Student: I'm studying a nanobody aimed at Txe, a plasmid-encoded bacterial toxin. Residues are numbered sequentially along each chain.
Target, Txe: MIEIFWGDYFKKRYKKWFQKNQNLANIFEMRVTEFSTNPFNPVLKTHSLSGRLSGCWAFRINYKFRIIFRFLDENKTKVQLIDIGSHGEVY
Binder, starting design: QVQLAESGGGLVQAGGSLRLSCAASGRISSLSTMGWFRQAPGKERDFVAGIDLAIDFTYYADSVKGRFTITRDNYKNTLYLQMDSLKPEDTAVYYCKGGNLGIGGSPVYQVWGQGTLVTVSS

A model of the two together, with the target as the first chain:
Amino acid sequence: MIEIFWGDYFKKRYKKWFQKNQNLANIFEMRVTEFSTNPFNPVLKTHSLSGRLSGCWAFRINYKFRIIFRFLDENKTKVQLIDIGSHGEVY
Amino acid sequence: QVQLAESGGGLVQAGGSLRLSCAASGRISSLSTMGWFRQAPGKERDFVAGIDLAIDFTYYADSVKGRFTITRDNYKNTLYLQMDSLKPEDTAVYYCKGGNLGIGGSPVYQVWGQGTLVTVSS
Repeated sequence: MIEIFWGDYFKKRYKKWFQKNQNLANIFEMRVTEFSTNPFNPVLKTHSLSGRLSGCWAFRINYKFRIIFRFLDENKTKVQLIDIGSHGEVY
Repeated sequence: QVQLAESGGGLVQAGGSLRLSCAASGRISSLSTMGWFRQAPGKERDFVAGIDLAIDFTYYADSVKGRFTITRDNYKNTLYLQMDSLKPEDTAVYYCKGGNLGIGGSPVYQVWGQGTLVTVSS
């Protein structure tokens, strides 16, 4: 199990995203739960990012939406959620 | 730990109403999500209604919109489901669910109540 931290920016982005995508609430909950159990579960398609997002990672909620995060420790047991949205909205 | 206990189920005629309650106890300040699910015989557990406590937002399955209302009493730490215009298809065991998805430094967790039976006769 990993520790997940929501920053204020992520909470703001989550609120906007959720108001438009409430039909995905159960999928979101499932993906965050899977992520907390194993951040590298294959269903999540977790991968590192480059460029302006170097040092960050992403995992999928579904085919359209992803969450951007970073690891807070060397052993990858703690993460901070950064952003949520579609490919064009978060990259 | 958080414990959830449902009540208010029973037998009701089609077109009638019931109000379900879900009392939360224990470390209730850690709850960031709550909701109702239902399971009819031989079927999977389906989402009914939810509330995201972090953003104060309620949401519903299409099959219950306009008939069911989810509310919460913070003083009593109780979640309610008001069910109006009930149909035989609403017959199921209704489950309360709560949890946290990592908000406010809380661990990610989910917890279920034991369920309350609702039977809607035609």
How does the starting design sit on the toxin?

Tutor: First, a caution: every structure and every outcome we discuss comes from a structure prediction model, and no assay has tested any of it. In the modelled pose, two binder loops do most of the work. In CDR2, D52 hydrogen-bonds to target Y14, I55 packs against target Y14, K15 and F18, F57 covers target F18, Q19 and Q22, and Y59 reaches target F18, Q22 and A25. In CDR3, K97 forms a salt bridge with target E29, L101 lies over target F28, E29 and V32, I103 packs on target W6, V108 meets target I4 and S36, and Q110 hydrogen-bonds to target E29. From the framework, F47 touches target N26.

Student: Take that design as the parent. Should I expect I55→Y with F57→Y to boost binding?

Tutor: No, expect a large decline in predicted binding. In the parent, both side chains rest on the target's helical surface, I55 near Y14, K15 and F18, and F57 near F18, Q19 and Q22. With both tyrosines, the model no longer settles on a reliable placement. The extra size and polarity may suit this packed patch poorly, but the pair can't tell us which swap does the harm.

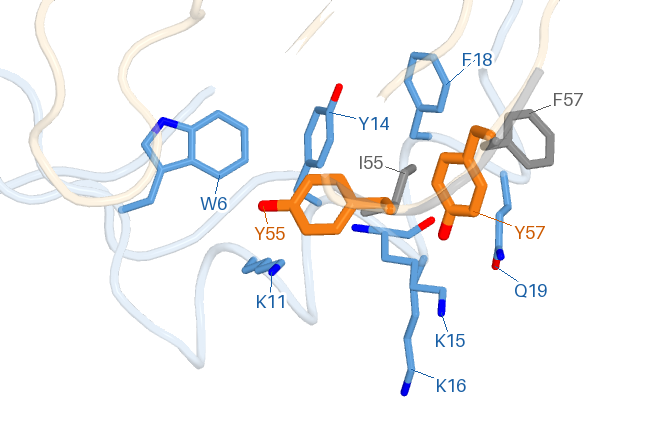
Close-up of I55→Y and F57→Y laid onto the earlier design's pose, old side chains gray, new ones orange, and target residues W6, K11, Y14, K15, K16, F18 and Q19 blue. Only one of the repeated predictions is pictured each time, with dashes for its possible hydrogen bonds; only those that persist from model to model count as bonds in the text.

Student: If F57→R and I103→V were the only differences from the parent, would binding remain the same?

Tutor: Yes, it is predicted to stay about the same, so the parent stands. R57 gives up target Q19 and Q22 and brings its positive charge close to target K15, which should repel it. It still packs on target F18, though, and that may be enough to offset the cost. V103 keeps I103's packing on target W6.

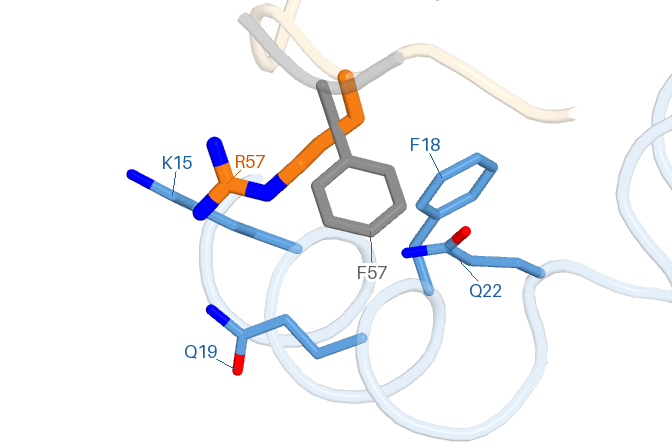
Close-up of F57→R with target residues K15, F18, Q19 and Q22.

Student: Could G99→V boost the avidity of the binder for the target?

Tutor: No, the model predicts weaker binding, and the parent stays as it is. G99 has no steady contact, while V99 packs on target E29. Binder T33 also gains a hydrogen bond to target E29, and the backbones of G105 and target I4 pair up. Against that, L101 loses its backbone hydrogen bond to target W6, Q110 loses its bond to target E29, and F47 leaves target N26. The losses may simply outweigh the gains.

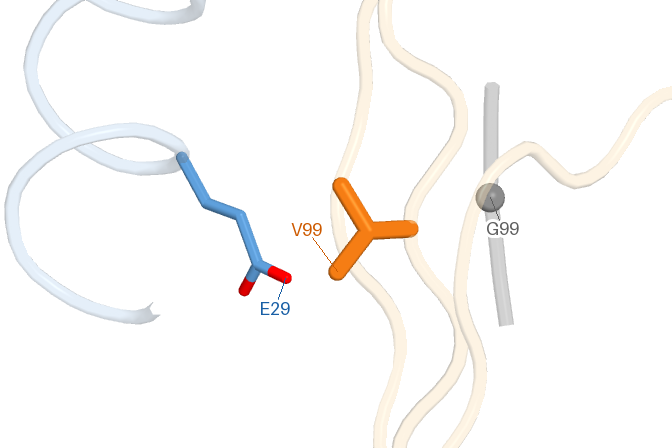
Close-up of G99→V with target residue E29.

Student: Should I expect F57→H to boost binding?

Tutor: No, expect a decline. F57 offers a greasy aromatic ring to target F18, Q19 and Q22. Histidine is also aromatic but more polar, and the model finds no dependable pose for this variant. A weaker match to target F18 is a plausible reason.

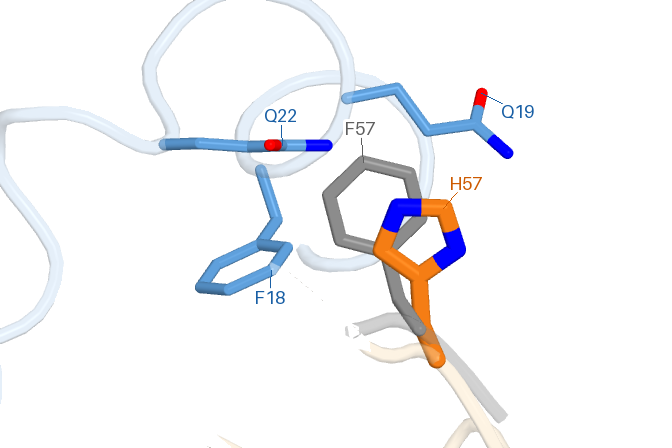
Close-up of F57→H with target residues F18, Q19 and Q22.

Student: If F57→W and Y59→D were the only differences from the parent, would binding remain the same?

Tutor: No, it would drop sharply, by the model's estimate. F57 and Y59 share target F18 and Q22, with Y59 also touching target A25. The variant has no trustworthy pose. Aspartate swaps a broad ring for a small negative charge, a poor partner for target F18 and A25, so that may contribute. The larger tryptophan could matter too, and the two effects aren't separated.

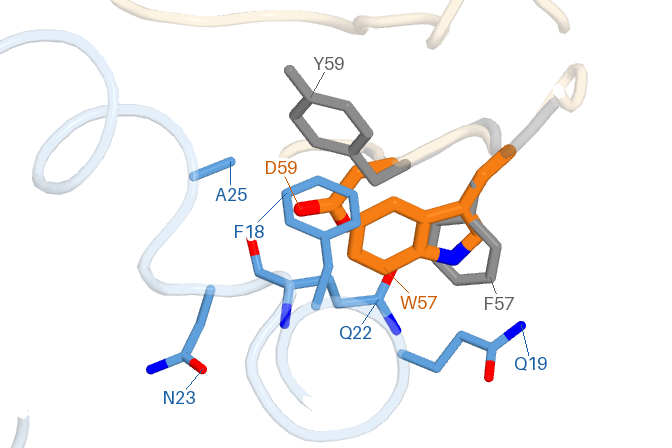
Close-up of F57→W and Y59→D laid onto the earlier design's pose, with target residues F18, Q19, Q22, N23 and A25.

Student: Could A54→V together with I103→V boost the avidity of the binder?

Tutor: Yes, a predicted boost, and both swaps carry forward into a new parent. The contacts barely explain it. A54 only grazes target K11, and V54 only grazes target W6, while V103 packs on target W6 just as I103 does. A little more greasy surface at 54 may help. I103→V made no visible difference alongside F57→R, but neither swap has been tried alone.

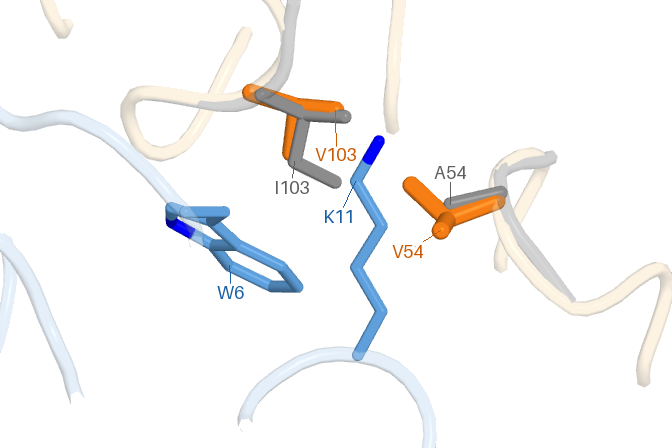
Close-up of A54→V and I103→V with target residues W6 and K11.

Student: With V54 and V103 now in the parent, should I expect V108→A plus Q110→A to boost binding?

Tutor: No, expect a decline. A108 moves from target S36 to target V32 and gains a backbone hydrogen bond to target S36. L101 also picks up packing on target W6, and G105 pairs with target I4 through the backbone. At 110, however, glutamine's hydrogen bonds to target E29 and T33 vanish, leaving alanine just brushing E29. That lost polar side chain may be the main cost, though the pair alone can't prove it.

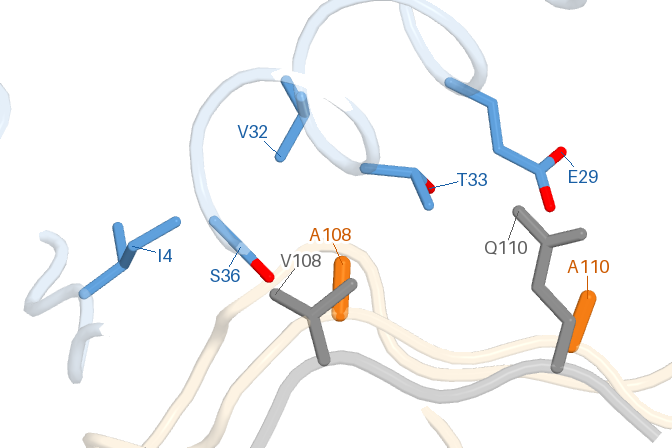
Close-up of V108→A and Q110→A with target residues I4, E29, V32, T33 and S36.

Student: If G102→F and G105→L were the only differences from the parent, would binding remain the same?

Tutor: No, it is predicted to fall a long way. Both glycines lie lightly against the target's strand, G102 by I4, F5 and W6, and G105 by I4 and F5. With the large side chains in place, no reliable pose emerges. Bulk where the chains run close together is the likely problem, though we can't say which swap matters more.

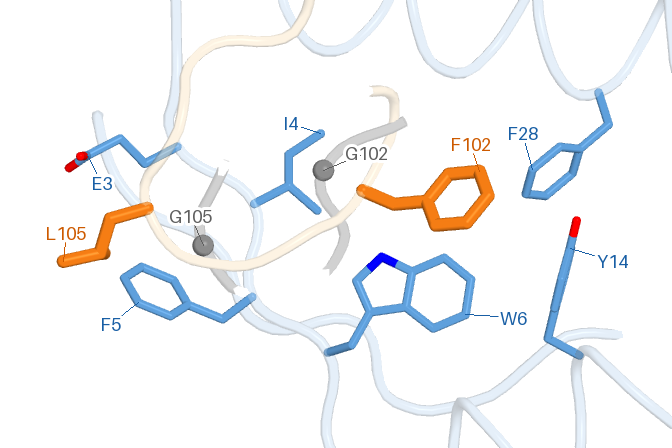
Close-up of G102→F and G105→L with target residues E3, I4, F5, W6, Y14 and F28.

Student: Could F57→V boost the avidity of the binder?

Tutor: No, binding likely stays level, and the parent is unchanged. V57 lets go of target Q19 and Q22 but still packs on target F18. As with R57, keeping that one contact may be what preserves the prediction.

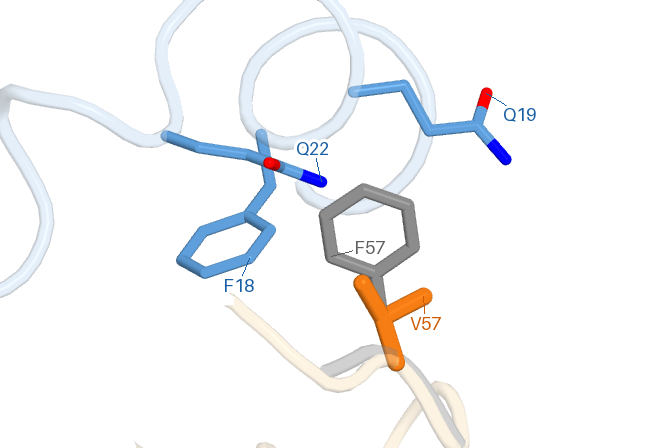
Close-up of F57→V with target residues F18, Q19 and Q22.

Student: Should I expect T33→V, in the binder's CDR1, to boost binding?

Tutor: No, expect a decline. Binder T33 makes only slight contact with target E29, and V33 makes no steady contact at all. The two side chains are similar in size, but valine lacks the hydroxyl, so it can't offer the charged E29 a hydrogen bond. That may be the reason, although the contact being lost is small.

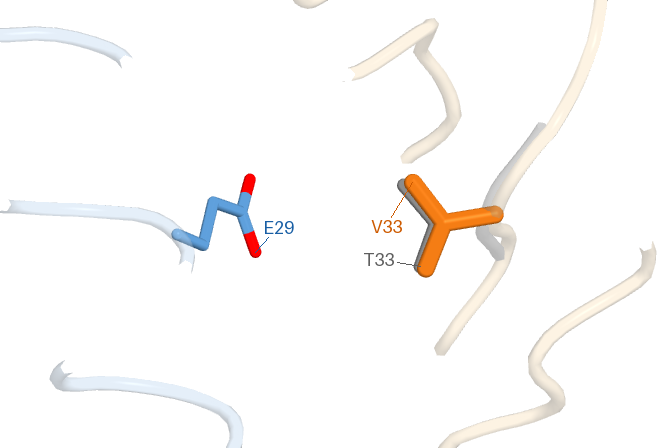
Close-up of T33→V in the binder with target residue E29.

Student: If G99→V and P107→F were the only differences from the parent, would binding remain the same?

Tutor: Yes, about the same, according to the model. V99 again packs on target E29, and F107 finds target I2 and E3, where P107 had no steady contact. L101 adds target V32, and S106 pairs with target I4 through the backbone. Meanwhile Q110 loses its contacts with target E29 and its hydrogen bond to target T33. Gains and losses may roughly cancel.

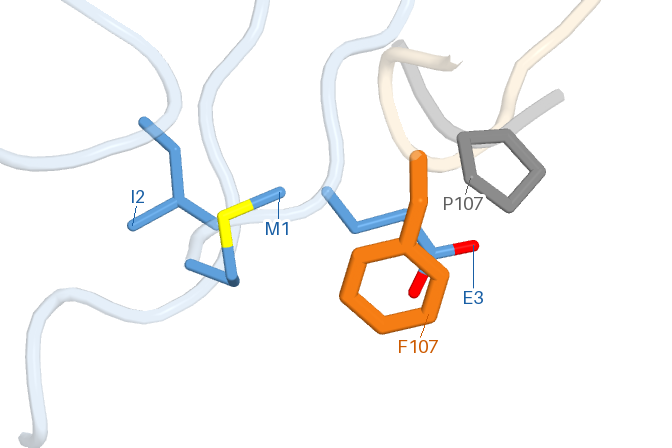
Close-up of P107→F with target residues M1, I2 and E3.

Student: Could D52→N with G99→V boost the avidity of the binder?

Tutor: Yes, the model favors it, so N52 and V99 join the parent. N52 keeps D52's hydrogen bond to target Y14 and its packing on Y14 and F18, so the negative charge may not be needed there. V99 packs on target E29, binder T33 hydrogen-bonds to that same residue, V54 reaches target Y14, and L101 reaches target V32. Q110 does lose target E29. G99→V brought no gain alone in the starting design, or beside P107→F in this parent. That hints at a role for D52→N, but with both swaps made together it can't take the credit outright.

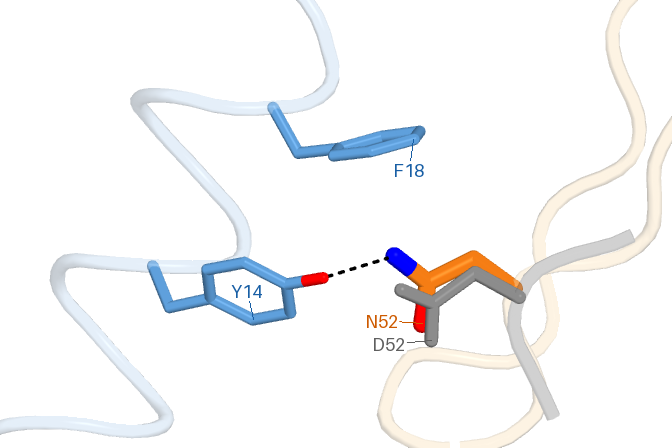
Close-up of D52→N with target residues Y14 and F18.

Student: Should I expect N52→W plus L101→I to boost binding?

Tutor: No, expect a large decline. N52 holds target Y14 by a hydrogen bond, while L101 packs on target W6, F28, E29 and V32 and also bonds to W6 through its backbone. The variant has no dependable pose. Tryptophan is far bulkier than asparagine and may not fit beside target Y14, but the change at 101 could be just as damaging.

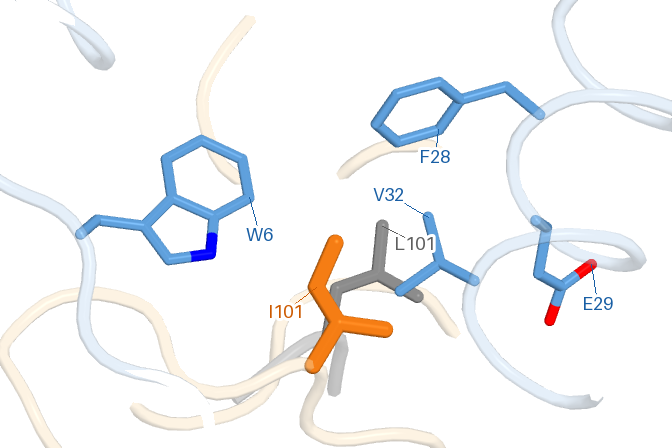
Close-up of L101→I with target residues W6, F28, E29 and V32.

Student: If N52→D and Q110→S were the only differences from the parent, would binding remain the same?

Tutor: No, it would decrease, on the model's reckoning. D52 keeps the hydrogen bond to target Y14 but loses packing on target F18. S110 loses glutamine's hydrogen bond to target T33 and only skims target E29, perhaps because it is shorter. Binder T33 also drops its bond to target E29, and V54 shifts from target Y14 to K11. The blame can't be divided between the two swaps.

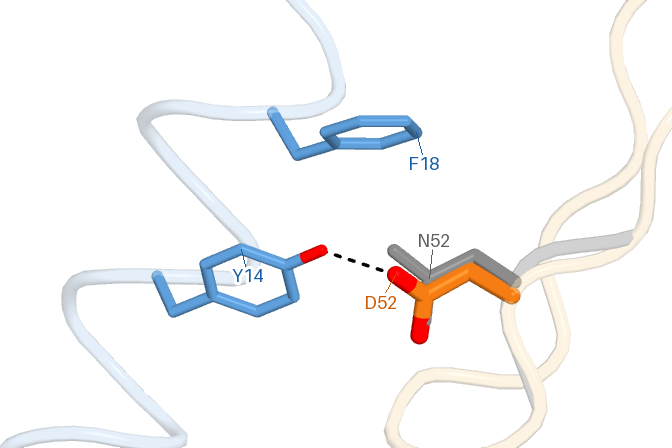
Close-up of N52→D with target residues Y14 and F18.

Student: Could S32→D, also in CDR1, boost the avidity of the binder?

Tutor: No, binding likely stays level. Neither S32 nor D32 has a steady contact with the target, so the new charge probably has little to act on. The only shift is that V108 now packs on target V32.

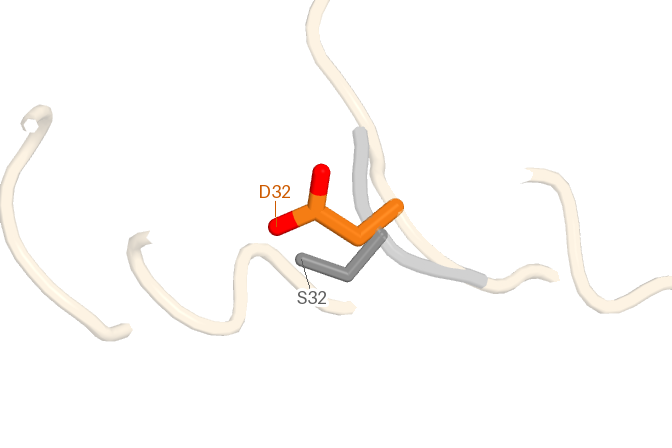
Close-up of S32→D in the binder, with no target residue close enough to be drawn.

Student: Should I expect V108→A, by itself this time, to boost binding?

Tutor: Yes, a boost is likely, and A108 enters the parent. V108 packs on target T33 and S36. A108 packs on target V32 and T33 and adds a backbone hydrogen bond to target S36, possibly because a smaller side chain lets the two chains sit closer. Nearby, K97 gains a hydrogen bond to target N26, S106 pairs with target I4 through the backbone, and P107 packs on target M1. F57 gives up target Q19.

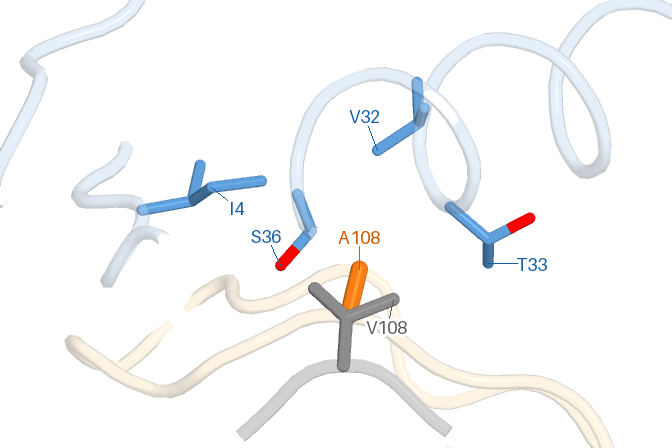
Close-up of V108→A with target residues I4, V32, T33 and S36.

Student: Which design is the overall best, then?

Tutor: That latest variant. It carries D52→N, A54→V, G99→V, I103→V and V108→A, and its predicted binding is far better than the starting design's.
Overall best design: QVQLAESGGGLVQAGGSLRLSCAASGRISSLSTMGWFRQAPGKERDFVAGINLVIDFTYYADSVKGRFTITRDNYKNTLYLQMDSLKPEDTAVYYCKGVNLGVGGSPAYQVWGQGTLVTVSS

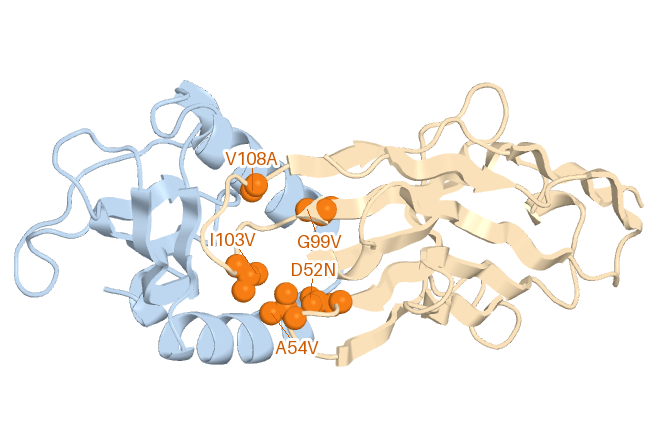
The whole final complex, target pale blue and binder pale orange, with the side chains that differ from the start shown as orange spheres.

Student: So what does this target want from a binder?

Tutor: The predictions favor a greasy CDR2 surface over target Y14, K15 and F18. I55 and Y59 supply much of it and are best kept, since the variants that change them fare far worse, though always with a swap at 57 as well. At 57, phenylalanine works, valine holds level, and arginine does too alongside I103→V. Histidine falls short, and tyrosine and tryptophan appear only in failing pairs. Position 52 wants a compact polar side chain that can hydrogen-bond to target Y14. Asparagine looks at least as good as aspartate, while tryptophan is a risk.

In CDR3, keep K97 opposite the negative charge of target E29, a sensible pairing that no variant tests. Leucine at 101 covers target W6, F28, E29 and V32, and a compact greasy residue at 103 packs on W6. Keep 102 and 105 as glycine, because bulk there probably clashes with the target's strand. Alanine at 108 is favored in the final setting, while glutamine at 110 seems worth keeping, as both variants that shorten it decline in company with another swap. Valine at 99 depends on its surroundings.

In CDR1, keep the hydroxyl of binder T33 near target E29. Above all, avoid large side chains at 102 and 105, and be wary of a negative charge at 59, over the greasy patch around target F18 and A25.